# Side-chain edits to a nanobody against a bacterial TPM domain-containing protein

The site on this bacterial TPM domain-containing protein posed a problem of mixed chemistry: its helices and adjoining loop placed hydrophobic side chains among acidic and basic ones. A nanobody had to cover the former while accommodating the charges around them. All structures here were modeled, and every effect on binding is a prediction drawn from them.

Target sequence: MGLLDALRRRRFLTAAEREQIAAALAEAGRHTRARIGLTIDERASRDPQARAQALFQQWDLPEDERATAVLVYVSPPSRTFAIVGGEEVRRIAPRTFWEAVDRDLRHHFEDGRYCDGIFKAIAQVALQLERHFPREPNEKSE

Starting nanobody: QVQLQESGGGLVQAGGSLRLSCAASGNTSSLGSMGWYRQAPGKEREFVAAIFWRGITFYADSVKGRFTISRDNAKNTVYLQMNSLKPEDTAVYYCASRGGAYWGQGTQVTVSS

Co-folded model of the target and the binder:
Amino acid sequence: MGLLDALRRRRFLTAAEREQIAAALAEAGRHTRARIGLTIDERASRDPQARAQALFQQWDLPEDERATAVLVYVSPPSRTFAIVGGEEVRRIAPRTFWEAVDRDLRHHFEDGRYCDGIFKAIAQVALQLERHFPREPNEKSE
Amino acid sequence: QVQLQESGGGLVQAGGSLRLSCAASGNTSSLGSMGWYRQAPGKEREFVAAIFWRGITFYADSVKGRFTISRDNAKNTVYLQMNSLKPEDTAVYYCASRGGAYWGQGTQVTVSS
Repeated sequence: MGLLDALRRRRFLTAAEREQIAAALAEAGRHTRARIGLTIDERASRDPQARAQALFQQWDLPEDERATAVLVYVSPPSRTFAIVGGEEVRRIAPRTFWEAVDRDLRHHFEDGRYCDGIFKAIAQVALQLERHFPREPNEKSE
Repeated sequence: QVQLQESGGGLVQAGGSLRLSCAASGNTSSLGSMGWYRQAPGKEREFVAAIFWRGITFYADSVKGRFTISRDNAKNTVYLQMNSLKPEDTAVYYCASRGGAYWGQGTQVTVSS
């Protein structure tokens, strides 16, 4: 890995920004039993939707947990993303919700505000998943 | 089994401020996230702000920097401090908990020019 490549990857998300995003994912797990994942793909992606779908199908989850999971996929080299949800998630959330999340994340990426965009996408997905798959009182995170 | 009651709405001039409150009662151990949504006449309800259990907050871009969400867990109350209000902030504001599983009745906010 060359120095220029290392500098480019570091400028996409700082260490503090990665910690902020990790905290958001952990907080989502306290509010919903549904899984939210983030994949940062170091390779450029010409078809982020297809790449994200493939990664989603390879996600090592029981089938019932995958049905309620959401994967946020990001490619820093391409500055592209995709959001993929399992069958149950796609059934319960209206298409307009996913379109709004996608539009917001796209605007953030166009502005170079990558952390803010990813953070808000995770938060909006977490709220939607909490509504339909809440973690009940005394239910422990797994 | 959670009841949410908003208060603090009203008429205010552009540039002014309002503070909304939402008091929760009933089974408050299942409140989860708390948030504010709004609906203007003829528009769909839209997200404004949310606060999670441990205080992580999120805002719609249209209100970021002007609105602040907070919660007082001892009082089971969430607040929305709205500063620098604009006519486009005119809407019925709804409190929600648990990602939208429970809703309040709404409080009207009207911002005159």

Residues were numbered sequentially along each chain, without an antibody numbering scheme. Each variant was compared with the template, the best design up to that point.

## Arginine in place of Ser30, serine in place of Ala101

The binder's Ser30, in CDR1, rested against the target's Pro137, while Ala101, in CDR3, grazed the target's Arg131. The model indicated that these edits strengthened the interface, and both entered the template.

The new arginine formed a salt bridge with the target's Glu136, Ser101 remained peripheral, and the binder's Phe47 lost contact with the target's Gln124. The charge pair was a plausible source of the gain, although neither edit was tested alone.

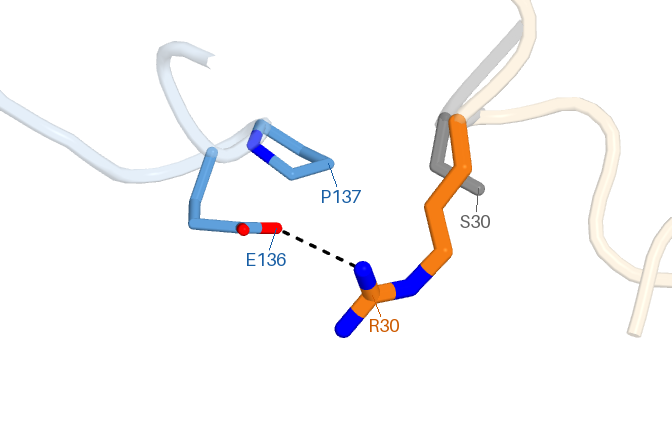
Arginine in place of binder Ser30, near target Glu136 and Pro137, with the old side chain gray, the new one orange and target residues blue. Dashes in these pictures mark polar contacts in a single prediction; some don't hold up in repeat predictions, and the text doesn't count them.

## Leucine in place of Ile56

Ile56, in CDR2, lay against the target's Ala23, Glu27 and Phe119. With leucine, recognition was predicted to continue essentially unaltered, and the template was kept. Leucine retained Glu27 and Phe119 and exchanged Ala23 for Ala24, suggesting that either aliphatic shape could cover this patch.

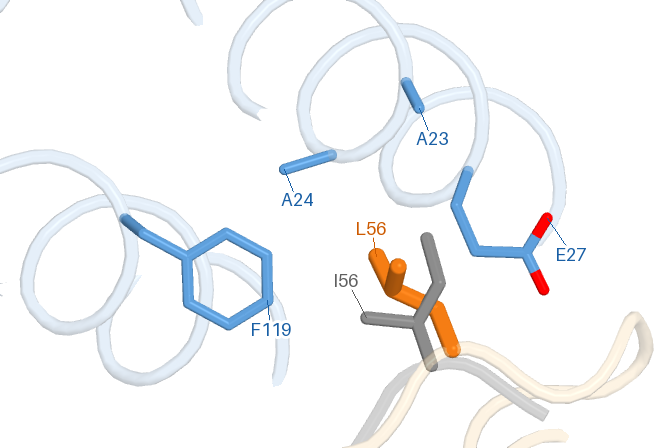
Leucine in place of binder Ile56, with target Ala23, Ala24, Glu27 and Phe119.

## Glycine in place of Ala50, aspartate in place of Gly99

Ala50, in CDR2, touched the target's Leu127, and the backbone of Gly99, in CDR3, hydrogen-bonded to the target's Glu130. According to the model, the pair probably lowered affinity sharply. No reliable binding arrangement emerged. Removing a methyl group from beside Leu127 or bringing a carboxylate near Glu130 could each have been responsible.

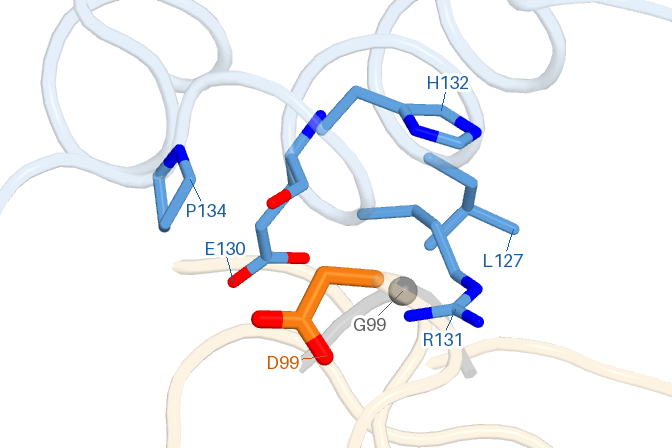
Aspartate in place of binder Gly99, overlaid on the earlier design's pose, with target Leu127, Glu130 and Arg131.

## Leucine in place of Phe52

The ring of Phe52, in CDR2, spanned the target's Glu27, His31, Ala123, Ala126 and Leu127. For the leucine variant, predicted affinity declined steeply. Leucine reached only Glu27 and His31, and the binder's Ala50 also parted from Leu127. Hydrophobicity alone apparently could not replace a flat ring that bridged both sides of the site.

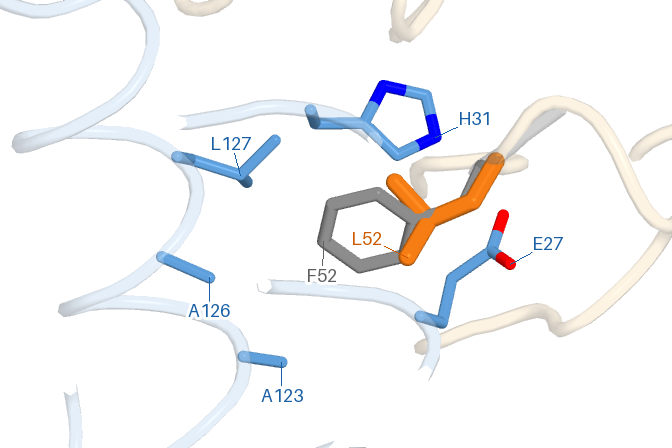
Leucine in place of binder Phe52, with target Glu27, His31, Ala123, Ala126 and Leu127.

## Threonine in place of Ser33, glutamate in place of Phe58

Ser33, in CDR1, hydrogen-bonded to the target's His31 and Glu130 through backbone contacts, and to Glu130 through its side chain. Phe58, in CDR2, covered the target's Phe119, Ala123, Gln124 and Leu127. Much weaker binding was computed for this variant, which could not be placed with confidence. Glutamate would have set a charge on a largely nonpolar surface, and threonine's extra methyl group may have crowded the hydrogen bonds.

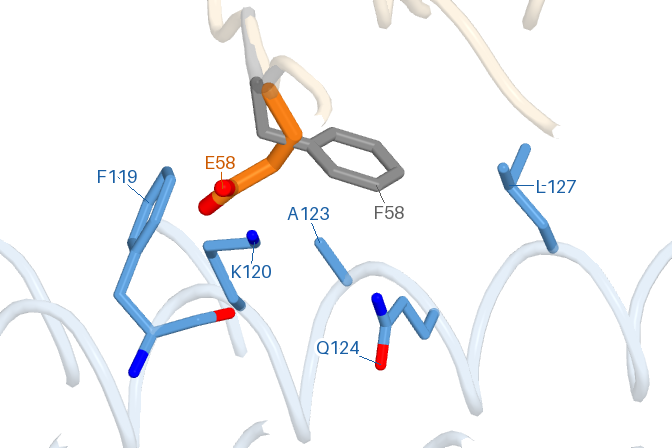
Glutamate in place of binder Phe58, overlaid on the earlier design's pose, with target Phe119, Ala123, Gln124 and Leu127.

## Lysine in place of Arg30, glutamate in place of Gly32

In CDR1, the binder's Arg30 paired with the target's Glu136, and Gly32 brushed the target's His31 and Glu130. The modeled effect was a large loss of affinity, with no dependable complex. Glutamate may have been repelled by Glu130, but the shorter reach of lysine could also have contributed.

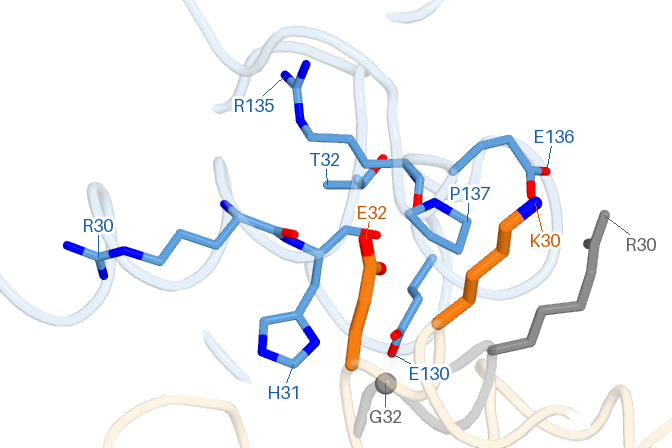
Lysine and glutamate in place of binder Arg30 and Gly32, overlaid on the earlier design's pose, with target His31, Glu130 and Glu136.

## Histidine in place of Ser33, asparagine in place of Phe58

These edits again altered the binder's serine bonded to target His31 and Glu130 and its ring over target Phe119 and Leu127. The model indicated a greatly weakened interface and left the binder's position uncertain. Histidine was perhaps too bulky, and asparagine too small and polar, but their effects could not be separated.

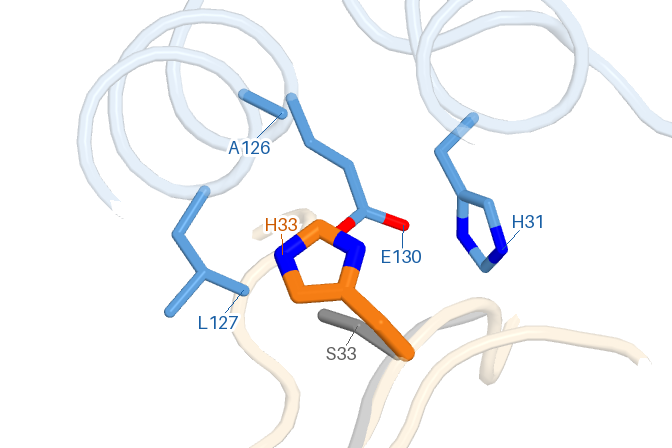
Histidine in place of binder Ser33, overlaid on the earlier design's pose, with target His31, Ala126, Leu127 and Glu130.

## Proline in place of Ser33

Here the serine that engaged the target's His31 and Glu130 was changed alone. Recognition was expected to deteriorate severely, and no credible pose was found. Proline lacks both a hydroxyl and a backbone amide hydrogen, and it constrains the chain, so it probably dismantled the local hydrogen bonding.

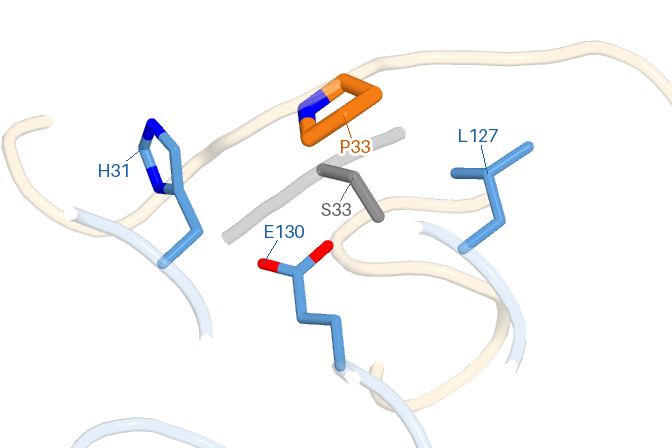
Proline in place of binder Ser33, with target His31, Leu127 and Glu130.

## Asparagine in place of both Ser33 and Arg54

Alongside Ser33, this variant changed Arg54 in CDR2, which made a backbone hydrogen bond with the target's Glu27 and lay against both that residue and the like-charged target Arg30. According to the model, affinity probably fell a long way, and the complex was poorly defined. Any relief of charge repulsion was evidently insufficient. The result fitted a need for serine at position 33, although losing the arginine beside Glu27 may also have mattered.

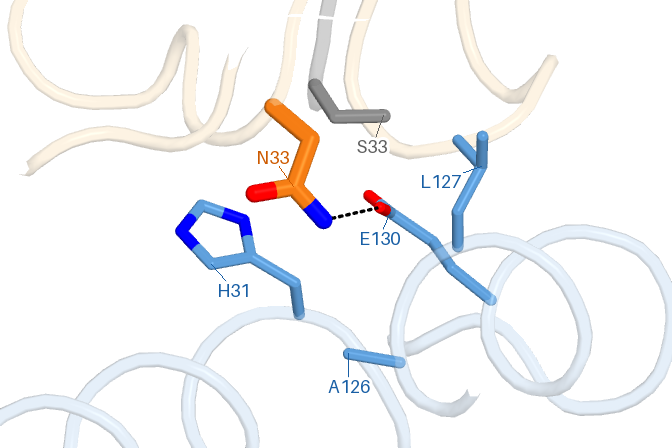
Asparagine in place of binder Ser33, with target His31, Ala126, Leu127 and Glu130.

## Lysine in place of Arg30, tyrosine in place of Phe52

The binder's Arg30 supplied a salt bridge to target Glu136, and Phe52 reached from target Glu27 and His31 across to Ala123, Ala126 and Leu127. For this variant, computed affinity dropped substantially.

Lysine lost the bridge and leaned on the target's Pro137. Tyrosine kept Glu27 and His31 and hydrogen-bonded to the backbone of Ala123, but gave up the nonpolar contacts on that side. The new bond apparently did not repay these losses, though neither edit could be singled out.

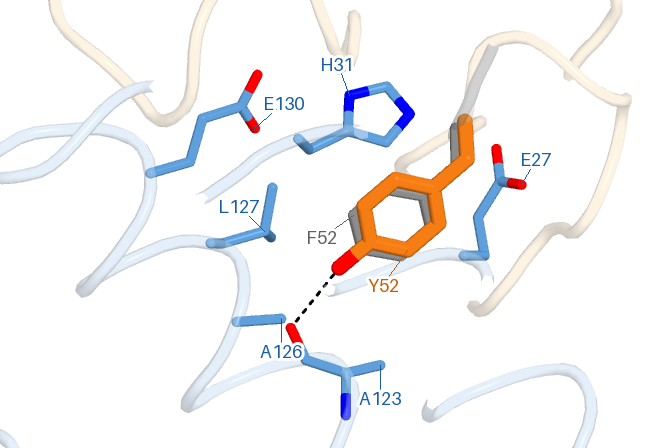
Tyrosine in place of binder Phe52, with target Glu27, His31, Ala123, Ala126 and Leu127.

## Isoleucine in place of Phe52

This edit replaced only the ring lying between the target's His31 and Leu127. Far weaker binding was computed, without a trustworthy pose. Like leucine, isoleucine probably lacked the length and flat face needed to fill the space.

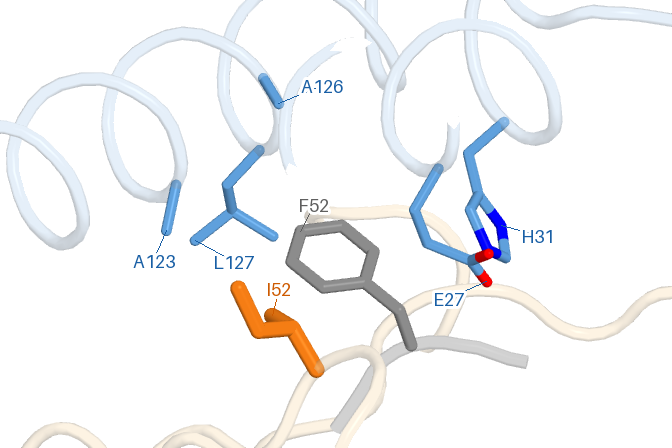
Isoleucine in place of binder Phe52, with target Glu27, His31, Ala123, Ala126 and Leu127.

## Lysine in place of Trp53

In the template, Trp53 of CDR2 engaged the target's Glu27 and His31 through backbone hydrogen bonds. Lysine raised the predicted affinity, and this variant became the template.

The backbone bonds persisted, lysine settled against His31, and the binder's Gly100 gained a backbone hydrogen bond to the target's Arg131. The indole thus seemed dispensable. A positive charge near Glu27 may have helped, but no salt bridge appeared, and the contacts did not explain the shift in CDR3.

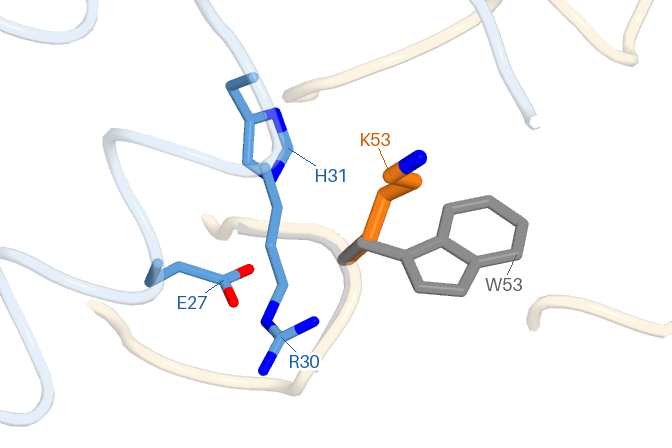
Lysine in place of binder Trp53, with target Glu27, Arg30 and His31.

## Histidine in place of Ile56

Ile56 still lay against the target's Ala23, Glu27 and Phe119. The model indicated that histidine weakened the interface. It touched only Glu27, and the bond from binder Gly100 to target Arg131 disappeared. Since leucine had been tolerated, the patch seemed to prefer an aliphatic group to a polar ring.

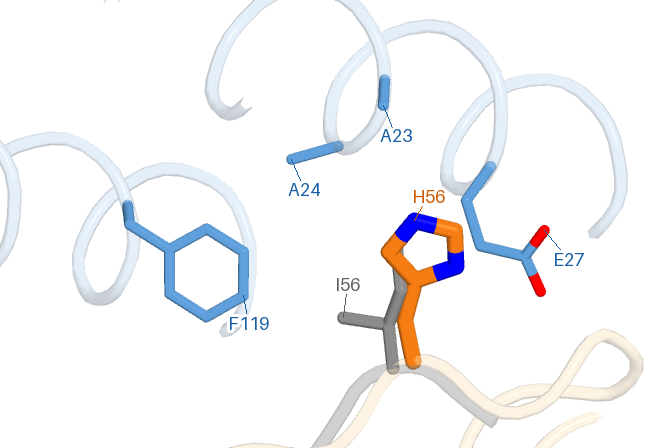
Histidine in place of binder Ile56, with target Ala23, Ala24, Glu27 and Phe119.

## Valine in place of Ser29, proline in place of Ser33

Ser29, in CDR1, made only glancing contact with the target's Pro137, whereas Ser33 bonded to target His31 and Glu130. Recognition was predicted to deteriorate greatly, and the binder found no well-defined position. Proline alone had done the same on the previous template, so little could be inferred about valine.

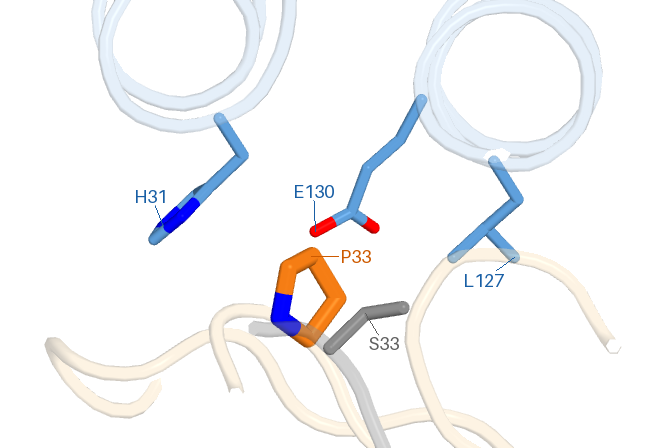
Proline in place of binder Ser33, with target His31, Leu127 and Glu130.

## Glutamine in place of Gly99

Gly99 made a backbone hydrogen bond to the target's Glu130. According to the model, glutamine probably lowered affinity by a wide margin.

Glutamine lost that bond, instead contacting the target's Leu127 and Arg131 and making a backbone hydrogen bond with the latter. The binder's Ser29 and Arg30 met target Pro137, and Phe58 moved from target Ala123 to Lys120. Binder Ile56 left target Ala23, and binder Tyr59 lost its backbone bond to Lys120. Making room for a side chain appeared to displace the whole binder, consistent with the earlier aspartate variant.

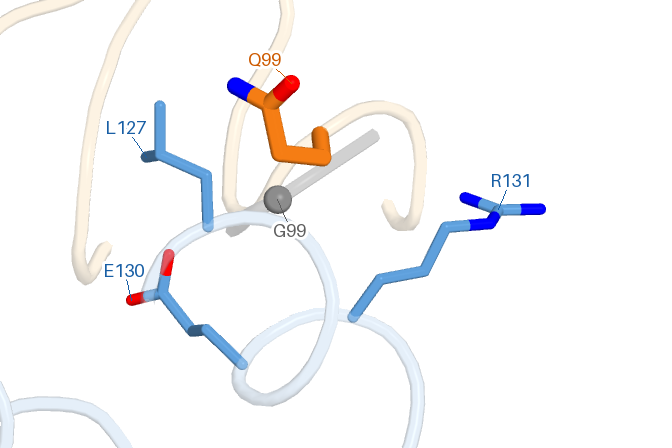
Glutamine in place of binder Gly99, with target Leu127, Glu130 and Arg131.

## The final design

The best design carried arginine in place of Ser30, lysine in place of Trp53 and serine in place of Ala101. It was predicted to bind better than the starting nanobody, through a confidently modeled interface.

Final sequence: QVQLQESGGGLVQAGGSLRLSCAASGNTSRLGSMGWYRQAPGKEREFVAAIFKRGITFYADSVKGRFTISRDNAKNTVYLQMNSLKPEDTAVYYCASRGGSYWGQGTQVTVSS

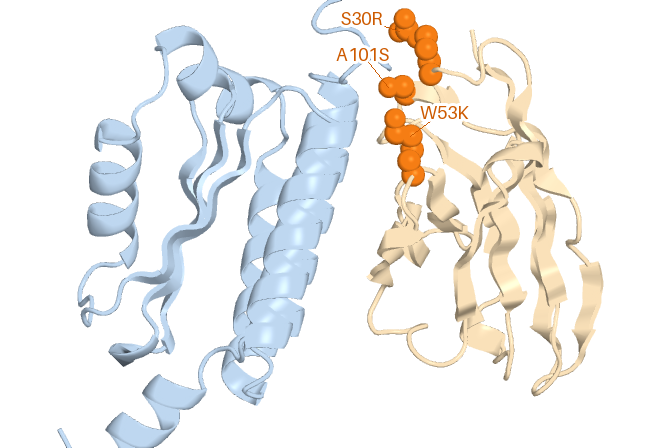
The final complex, with the target pale blue, the binder pale orange and side chains that differ from the start as orange spheres.

## What the target asked of a binder

The predictions favored a nonpolar center, with binder Phe52 bridging target His31 and Leu127 and isoleucine or leucine at position 56 beside target Phe119. Phe58 also appeared worth keeping, although it was changed only together with Ser33. Around target Glu130, they favored the binder's small Ser33 and Gly99, which allowed close backbone hydrogen bonding.

At the edges, the favored design had arginine at binder position 30, paired with target Glu136, and lysine at position 53. It retained the untested salt bridges from binder Arg98 to target Glu136 and from binder Asp61 to target Lys120.

The predictions disfavored aliphatic residues at binder position 52, histidine at 56, proline at 33 and glutamine at 99. Paired edits further cautioned against tyrosine at 52, larger residues at 33, polar residues at 58 and acidic side chains near the target's Glu130.